User: The target is a polyketide cyclase from Nocardioidaceae: MPSITRTFATTASPEAAHAYLADFRNAAEWDPGTVTCERTGGDGGVGTTYRNVSSFLGRTVELTYEATQVDAPRHVHLHGTGPSFEGDDIFEVAPATGGSRVVYTARMEFSGLSRLAAPLVQAYLPLLASKTIDQLRACLDRQAG

The starting design is a 70-residue minibinder: QMSEKEVEEAAEALVRAVEEKGLSPEEAEEFERGARKGGLMSDRLLRAFLKRLARRNPKYRSVLESFERD

Folding the sequences together gives this model.
């Protein structure tokens, strides 16, 4: 199962960072691969659902995301499902000098024939992640004011 | 729809991943089959990746040839 974890600092407070991350519609701003992300049910707490349209490896995919944990200001867990793909986006937020420290874990699980691609996707993820983390940090820093 | 620039950047990243991981031609062929048959990667990106890979190191030429044959 391909996965990647990155830790970075932001000038946003833990509360502001968490609020931004917990509203998964914001993925359209911080994730280069997300085309759109609309809330389809819920109020932002656990059980909130989203329709996410993303681009990955030249394919456009539609995913349903559900917020499975929203523990302000420390934790957000979004679980995504699609026809041949499952994924998790997990954020841990802690206070740090000058703002917050964020730990972001992205996990992917492919089904069917796509599972044969997992070793190369695992090797590819670090190369993709630096662009995503740079953009995410920039978006979070704007939440500091 | 990826732009030409986006396709080339992704293809280069995939080639670097093969090199860093040290994948054999057999492992790269398994990736090609899985990504193509499983619908994970567009044919346009897959072709750009395999052409770049084979150009960088001829030992992967058989993977490109297998892709083009299918």
């Amino acid at each position: 199962m391909p996965s990647i974890t990155r830790t970075f600092a932001t000038t946003a407070s833990p509360e502001a960072a968490h609020a931004y991350l917990a509203d998964f519609r914001n993925a359209a701003e911080w994730d280069p691969g997300t085309v759109t992300c609309e809330r389809t049910g819920g109020d932002g707490g656990v059980g909130t659902t989203y329709r996410n349209v993303s681009s990955f490896l030249g394919r456009t995919v539609e995913l349903t995301y559900e917020a499975t944990q929203v523990d302000a200001p420390r934790h957000v867990h979004l679980h995504g499902t699609g026809p041949s793909f499952e994924g998790d986006d997990i954020f841990e937020v802690a206070p740090a000098t000058g703002g917050s420290r964020v730990v972001y874990t992205a996990r992917m699980e492919f089904s069917g024939l796509s599972r044969l691609a997992a070793p190369l996707v695992q090797a590819y993820l670090p190369l993709l992640a630096s662009k995503t983390i740079d953009q995410l940090r920039a978006c979070l820093d704007r939440q500091a004011g | 729809q990826m732009s030409e620039k986006e396709v080339e950047e992704a293809a280069e990243a995939l080639v670097r991943a093969v090199e860093e991981k040290g994948l054999s031609p057999e492992e790269a062929e398994e990736f090609e089959r899985g990504a193509r048959k499983g619908g994970l990667m567009s044919d346009r990106l897959l072709r750009a990746f395999l052409k770049r890979l084979a150009r960088r190191n001829p030992k992967y030429r058989s993977v490109l040839e297998s892709f083009e044959r299918d």

How does it sit on the target?

Reply: The binder has three helices, but its placement is uncertain, so none of its contacts can be assigned reliably. All structures and binding effects here are computed from modelled interfaces, not measured.

User: What does Arg16→Asp + Lys21→Tyr do to the binder?

Reply: Replacing these two positive residues in helix 1 gives a predicted loss against the start. The placement stays uncertain, so contacts cannot explain it.

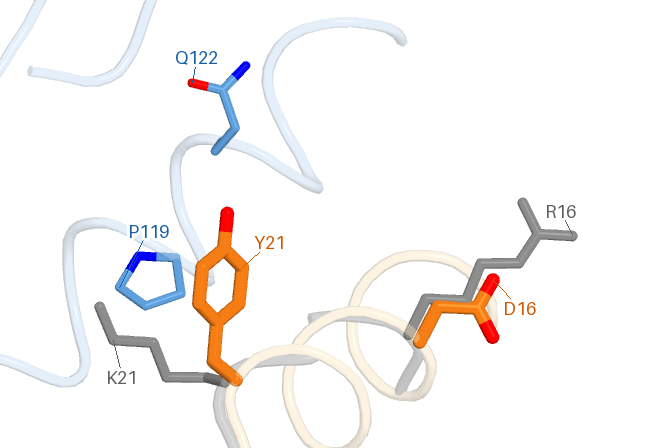
Arg16→Asp + Lys21→Tyr with target Pro119 and Gln122, showing old side chains in gray, new ones in orange and target residues in blue. Here and below, any dashes link polar atoms that lie close in one sampled model; the description keeps to bonds found in a majority of the models.

User: And Phe31→Tyr + Gly34→Thr?

Reply: Both add a hydroxyl to helix 2, and threonine also adds a branched side chain. The pair is computed to be unfavorable, with no dependable pose to show why.

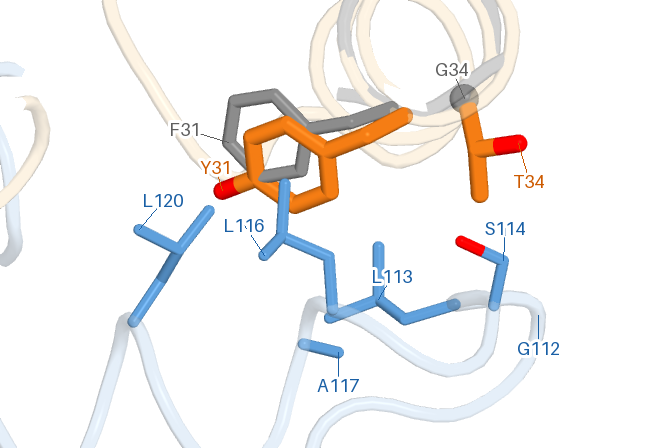
Phe31→Tyr + Gly34→Thr with target Ser114, Leu116 and Leu120.

User: What about Leu45→Phe?

Reply: This trades an aliphatic side chain in helix 3 for a larger aromatic one. A predicted loss follows, and the binding geometry remains unresolved.

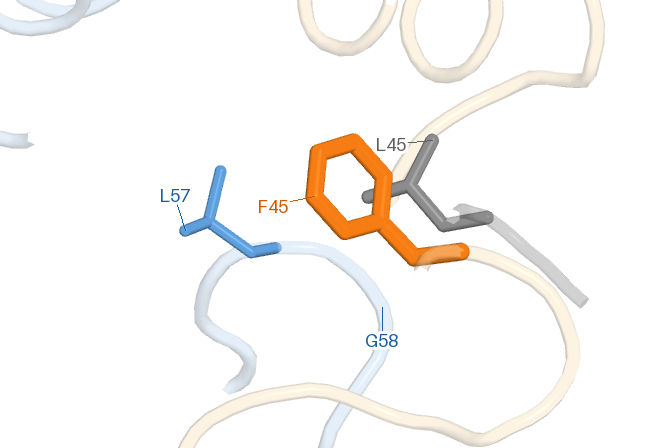
Leu45→Phe with target Leu57 and Gly58.

User: How does Lys21→Arg fare?

Reply: It keeps the positive charge in helix 1 but spreads it over a broader group. The swap is computed to be unfavorable, with no trustworthy contacts to interpret.

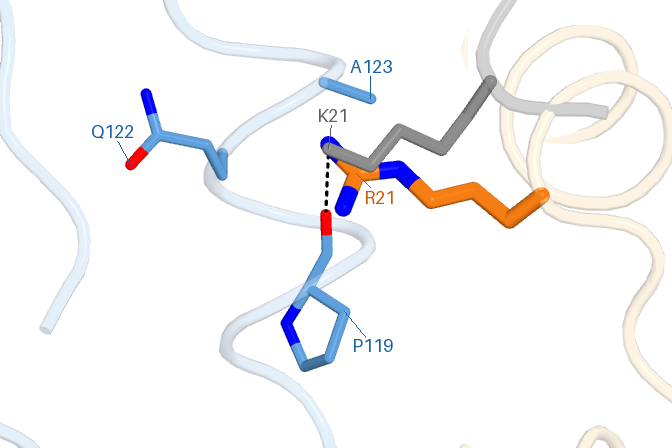
Lys21→Arg with target Pro119, Gln122 and Ala123.

User: Ala17→Val?

Reply: Adding this nonpolar bulk to helix 1 brings a predicted loss. Valine suits helices less well than alanine, which may contribute, though the pose is still unsettled.

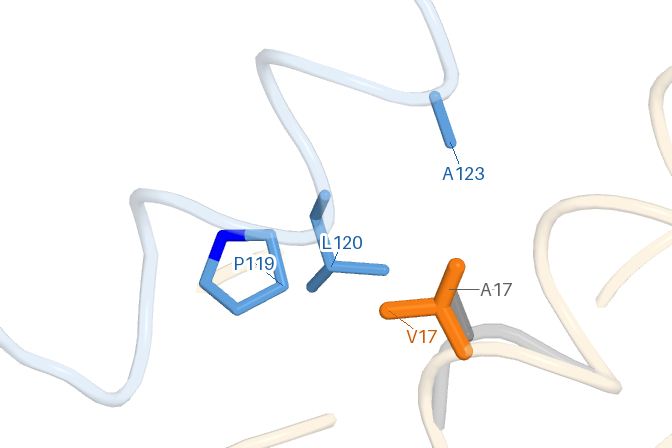
Ala17→Val with target Pro119, Leu120 and Ala123.

User: What happens with Ala13→Leu + Gly38→Leu?

Reply: Small residues in helices 1 and 2 become leucines. The variant is computed to be unfavorable, and its uncertain placement leaves the cause open.

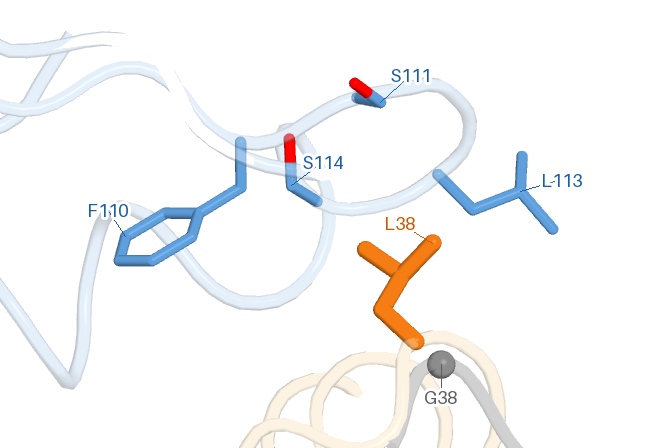
Gly38→Leu with target Phe110, Leu113 and Ser114.

User: And Glu20→Val?

Reply: An acidic residue in helix 1 turns hydrophobic. That is a predicted loss, again without a clear interface to explain it, and the start remains the running best.

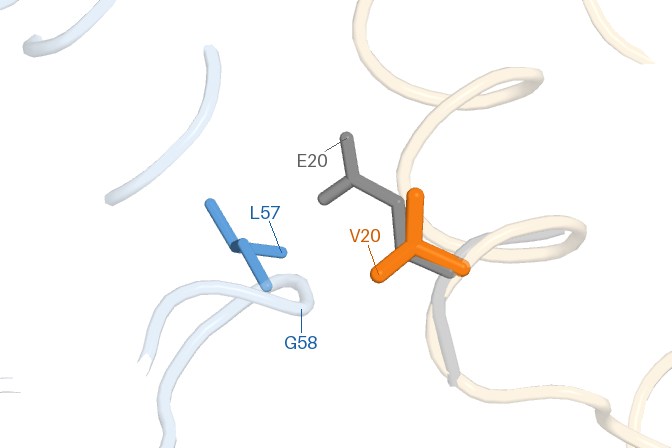
Glu20→Val with target Leu57 and Gly58.

User: What does Leu14→Phe do?

Reply: It puts an aromatic ring in helix 1, where leucine has no assignable contacts. The result is a predicted gain, and this variant becomes the running best. The binder now takes a defined pose, with Phe14 resting against target Leu120 and Tyr124. The broad ring probably covers this hydrophobic patch of target helix better than leucine can.

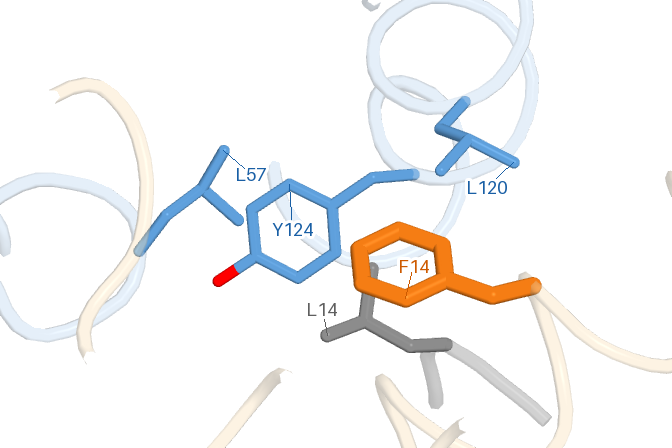
Leu14→Phe with target Leu57, Leu120 and Tyr124.

User: With Phe14 carried forward, what about Gln1→His + Glu30→Trp?

Reply: Gln1, at the binder's tip, grazes target Ser55, and Glu30 in helix 2 only brushes target Leu116. The pair is computed to be strongly unfavorable, and the pose becomes uncertain. Such light contacts do not explain so large a change.

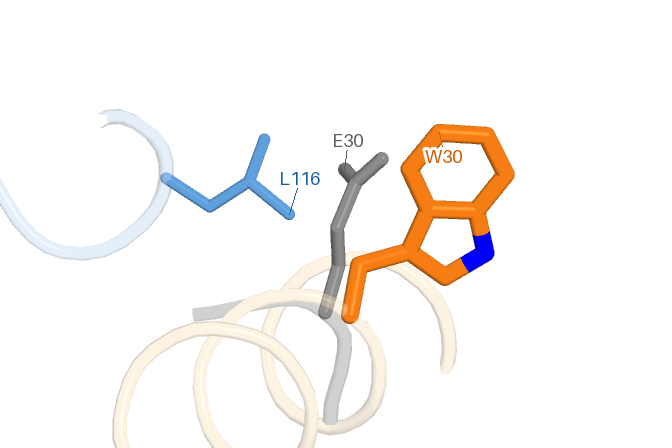
Glu30→Trp with target Leu116.

User: Gln1→Ala + Ser42→Gln?

Reply: Besides Gln1, this alters Ser42, in the loop between helices 2 and 3. Ser42 lies against target Gly58 and shares a backbone-to-backbone hydrogen bond with target Leu57. There is a large predicted loss, with no reliable placement. A longer side chain might disturb the backbone pairing, though neither mutation is isolated.

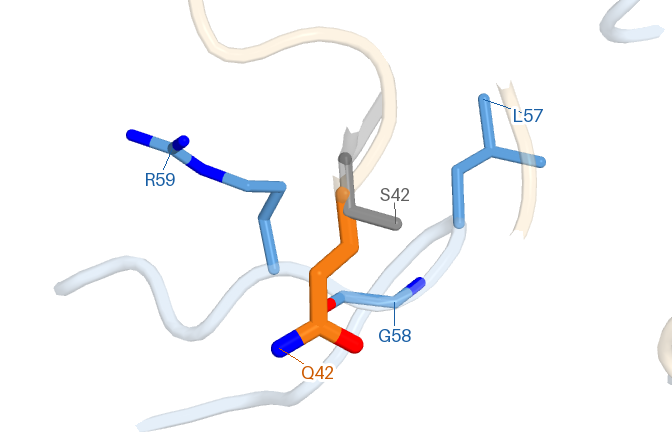
Ser42→Gln with target Leu57, Gly58 and Arg59.

User: How about Glu6→Asp + Leu40→Glu?

Reply: Glu6 in helix 1 forms a salt bridge with target Lys131, while loop residue Leu40 nestles among target Phe56, Leu57 and Phe110. Changing both is computed to be strongly unfavorable and leaves the pose undefined. The shorter aspartate may reach the lysine poorly, and glutamate would bring charge into a hydrophobic cluster.

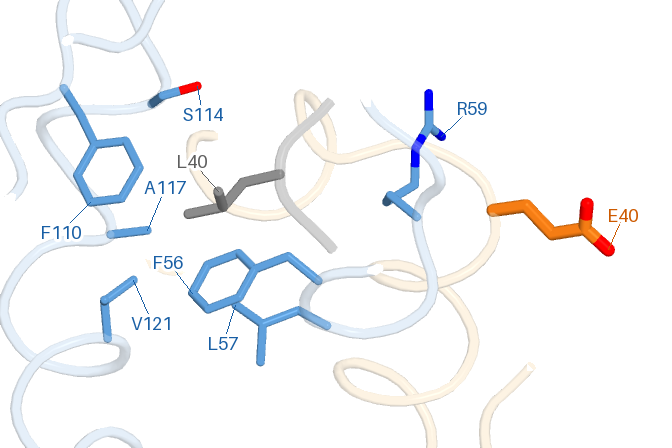
Leu40→Glu with target Phe56, Leu57 and Phe110.

User: And Phe14→Asp?

Reply: This replaces the ring lying against target Leu120 and Tyr124. A large predicted loss results, and the binder no longer has a settled position. A short, charged side chain presumably cannot cover that patch and is costly to pull out of water.

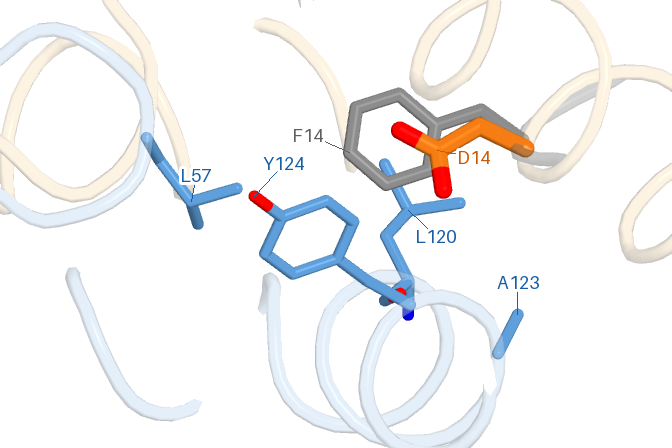
Phe14→Asp with target Leu120, Ala123 and Tyr124.

User: What comes of Met2→Val + Gly39→Tyr?

Reply: Both sit in loops. Met2 leans on target Leu57 and Gly58, and the backbone of Gly39 hydrogen-bonds to target Arg59. The variant is computed to be strongly unfavorable, with an unresolved interface. Valine may lack methionine's reach, or the loop may need glycine's backbone freedom.

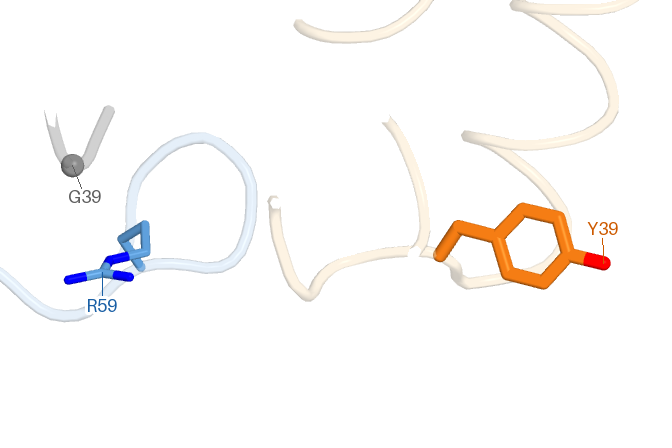
Gly39→Tyr with target Arg59.

User: Gly34→Leu + Met41→His?

Reply: Gly34 in helix 2 skims target Leu113, Ser114 and Leu116, while loop residue Met41 contacts target Leu57 and Leu120. Together the mutations give a large predicted loss and an uncertain pose. Polar histidine may suit those two leucines poorly, or leucine at 34 may crowd the interface.

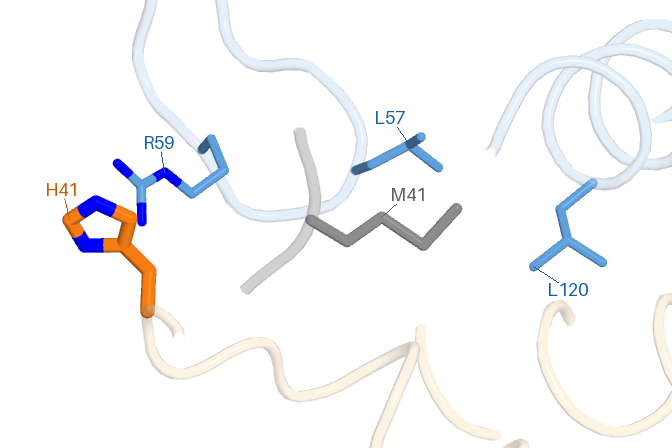
Met41→His with target Leu57, Arg59 and Leu120.

User: What about Phe14→Met + Glu30→Trp?

Reply: Phe14 meets target Leu120 and Tyr124, and Glu30 lightly touches target Leu116. This pair is computed to be unfavorable, and the binder cannot be placed reliably. That fits a preference for a ring at 14, but the tryptophan could also be responsible.

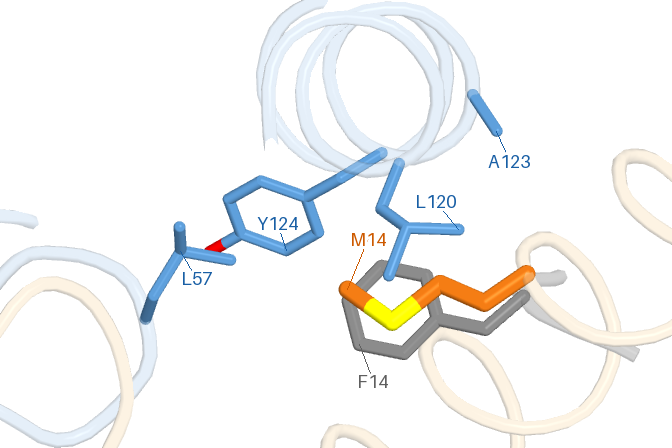
Phe14→Met with target Leu120, Ala123 and Tyr124.

User: And Met2→Glu + Phe49→Asp?

Reply: Met2 lies on target Leu57 and Gly58, and Phe49 in helix 3 presses against target Leu120. The predicted loss is large, and no clear pose remains. Both mutations put an acid where a nonpolar group meets a target leucine, so either could be costly.

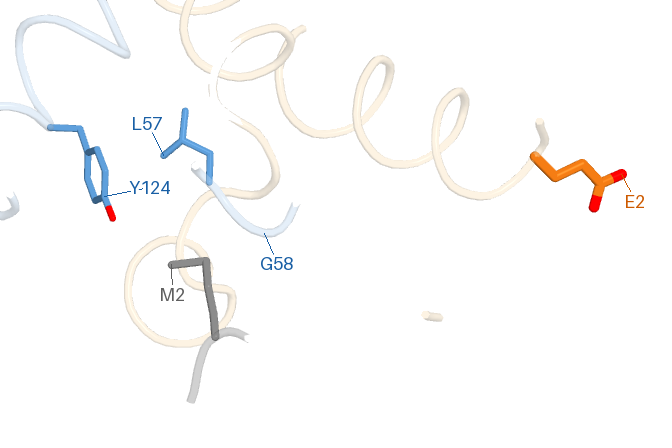
Met2→Glu with target Leu57, Gly58 and Tyr124.

User: How does Leu40→Asp fare alone?

Reply: It removes the leucine held by target Phe56, Leu57 and Phe110, and is computed to be strongly unfavorable. The placement becomes doubtful. This single mutation isolates position 40 and, in line with the glutamate variant, suggests that the cluster needs a nonpolar partner.

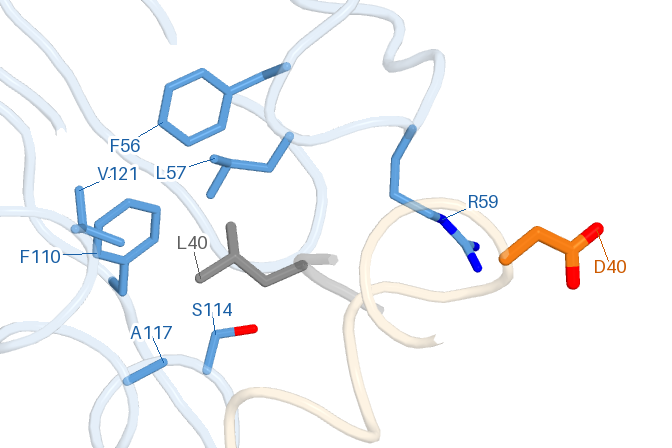
Leu40→Asp with target Phe56, Leu57 and Phe110.

User: What does Leu23→Phe + Gly34→Asn do?

Reply: Leu23, in the loop after helix 1, has no consistent target contact, and Gly34 just grazes target Leu113, Ser114 and Leu116. The pair yields a large predicted gain and joins Phe14 in the running best.

Phe23 reaches target Leu116 and Pro119, while Asn34 sits against target Ser114 and hydrogen-bonds to its backbone. Binder Glu30 picks up target Ser114, and binder Leu40 picks up target Leu113. Meanwhile, binder Lys21 and Phe31 leave target Pro119, and binder Gly38 loses its backbone hydrogen bond to target Ser114. Wider hydrophobic coverage, the new hydrogen bond or both may account for the gain.

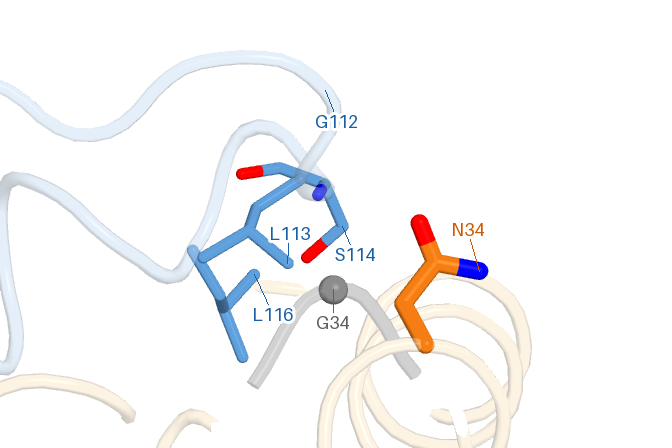
Gly34→Asn with target Leu113, Ser114 and Leu116.

User: And Phe31→Arg + Asn34→Gly?

Reply: In helix 2, Phe31 contacts target Leu116 and Leu120, and Asn34 holds target Ser114. The variant is computed to be favorable and becomes the running best.

Arg31 lies along target Pro119 and Leu120, and the restored Gly34 again skims target Leu113, Ser114 and Leu116. Binder Gly38 regains its hydrogen bond to target Ser114, and binder Leu40 gains contact with target Phe56 and Ser114. In exchange, Phe14 parts from target Tyr124, Phe23 from target Leu116, and Glu30 from target Ser114. Arginine's carbon chain may supply packing while its charged tip stays hydrated, and glycine may let the nearby loop settle back. Their contributions cannot be separated.

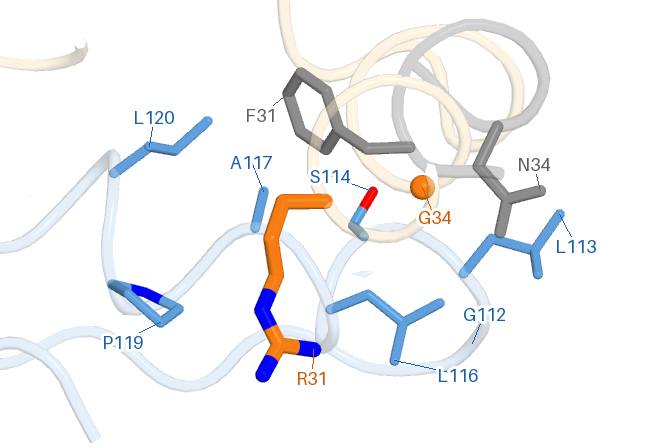
Phe31→Arg + Asn34→Gly with target Ser114, Leu116, Pro119 and Leu120.

User: Which design is best overall?

Reply: The one carrying Leu14→Phe + Leu23→Phe + Phe31→Arg, with a confidently modelled interface and a large predicted gain over the start: QMSEKEVEEAAEAFVRAVEEKGFSPEEAEERERGARKGGLMSDRLLRAFLKRLARRNPKYRSVLESFERD

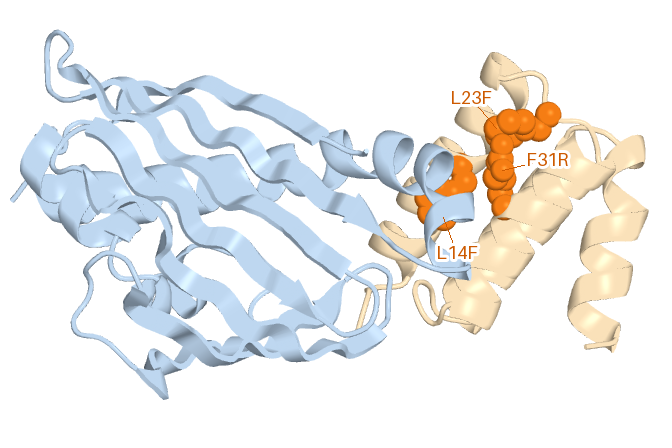
The whole final complex, with the target pale blue, the binder pale orange and side chains that differ from the start as orange spheres.

User: So what does this target want from a binder?

Reply: The predictions favor nonpolar cover for the target's helical surface around Pro119 and Leu120. An aromatic ring at binder position 14 has the clearest support. Binder Phe23, Arg31 and Phe49 share that surface, though the evidence for each comes from paired mutations. Along helix 1, binder Ala10 and Ala13 fit against target Tyr124 and Ala123, and Glu6 pairs with target Lys131.

They also favor keeping binder residues 38 to 42 intact. Leu40 meets target Phe56 and Phe110, and Met41 spans target Leu57 and Leu120. The small Gly38, Gly39 and Ser42 make backbone hydrogen bonds to target Ser114, Arg59 and Leu57, respectively. Binder Met2 and Leu45 add hydrophobic contact with target Leu57.

Above all, the predictions argue against acidic side chains at binder positions 14 and 40. More tentatively, they disfavor polar replacements at 2, 41 and 49, tryptophan at 30, and added bulk at 38, 39 and 42.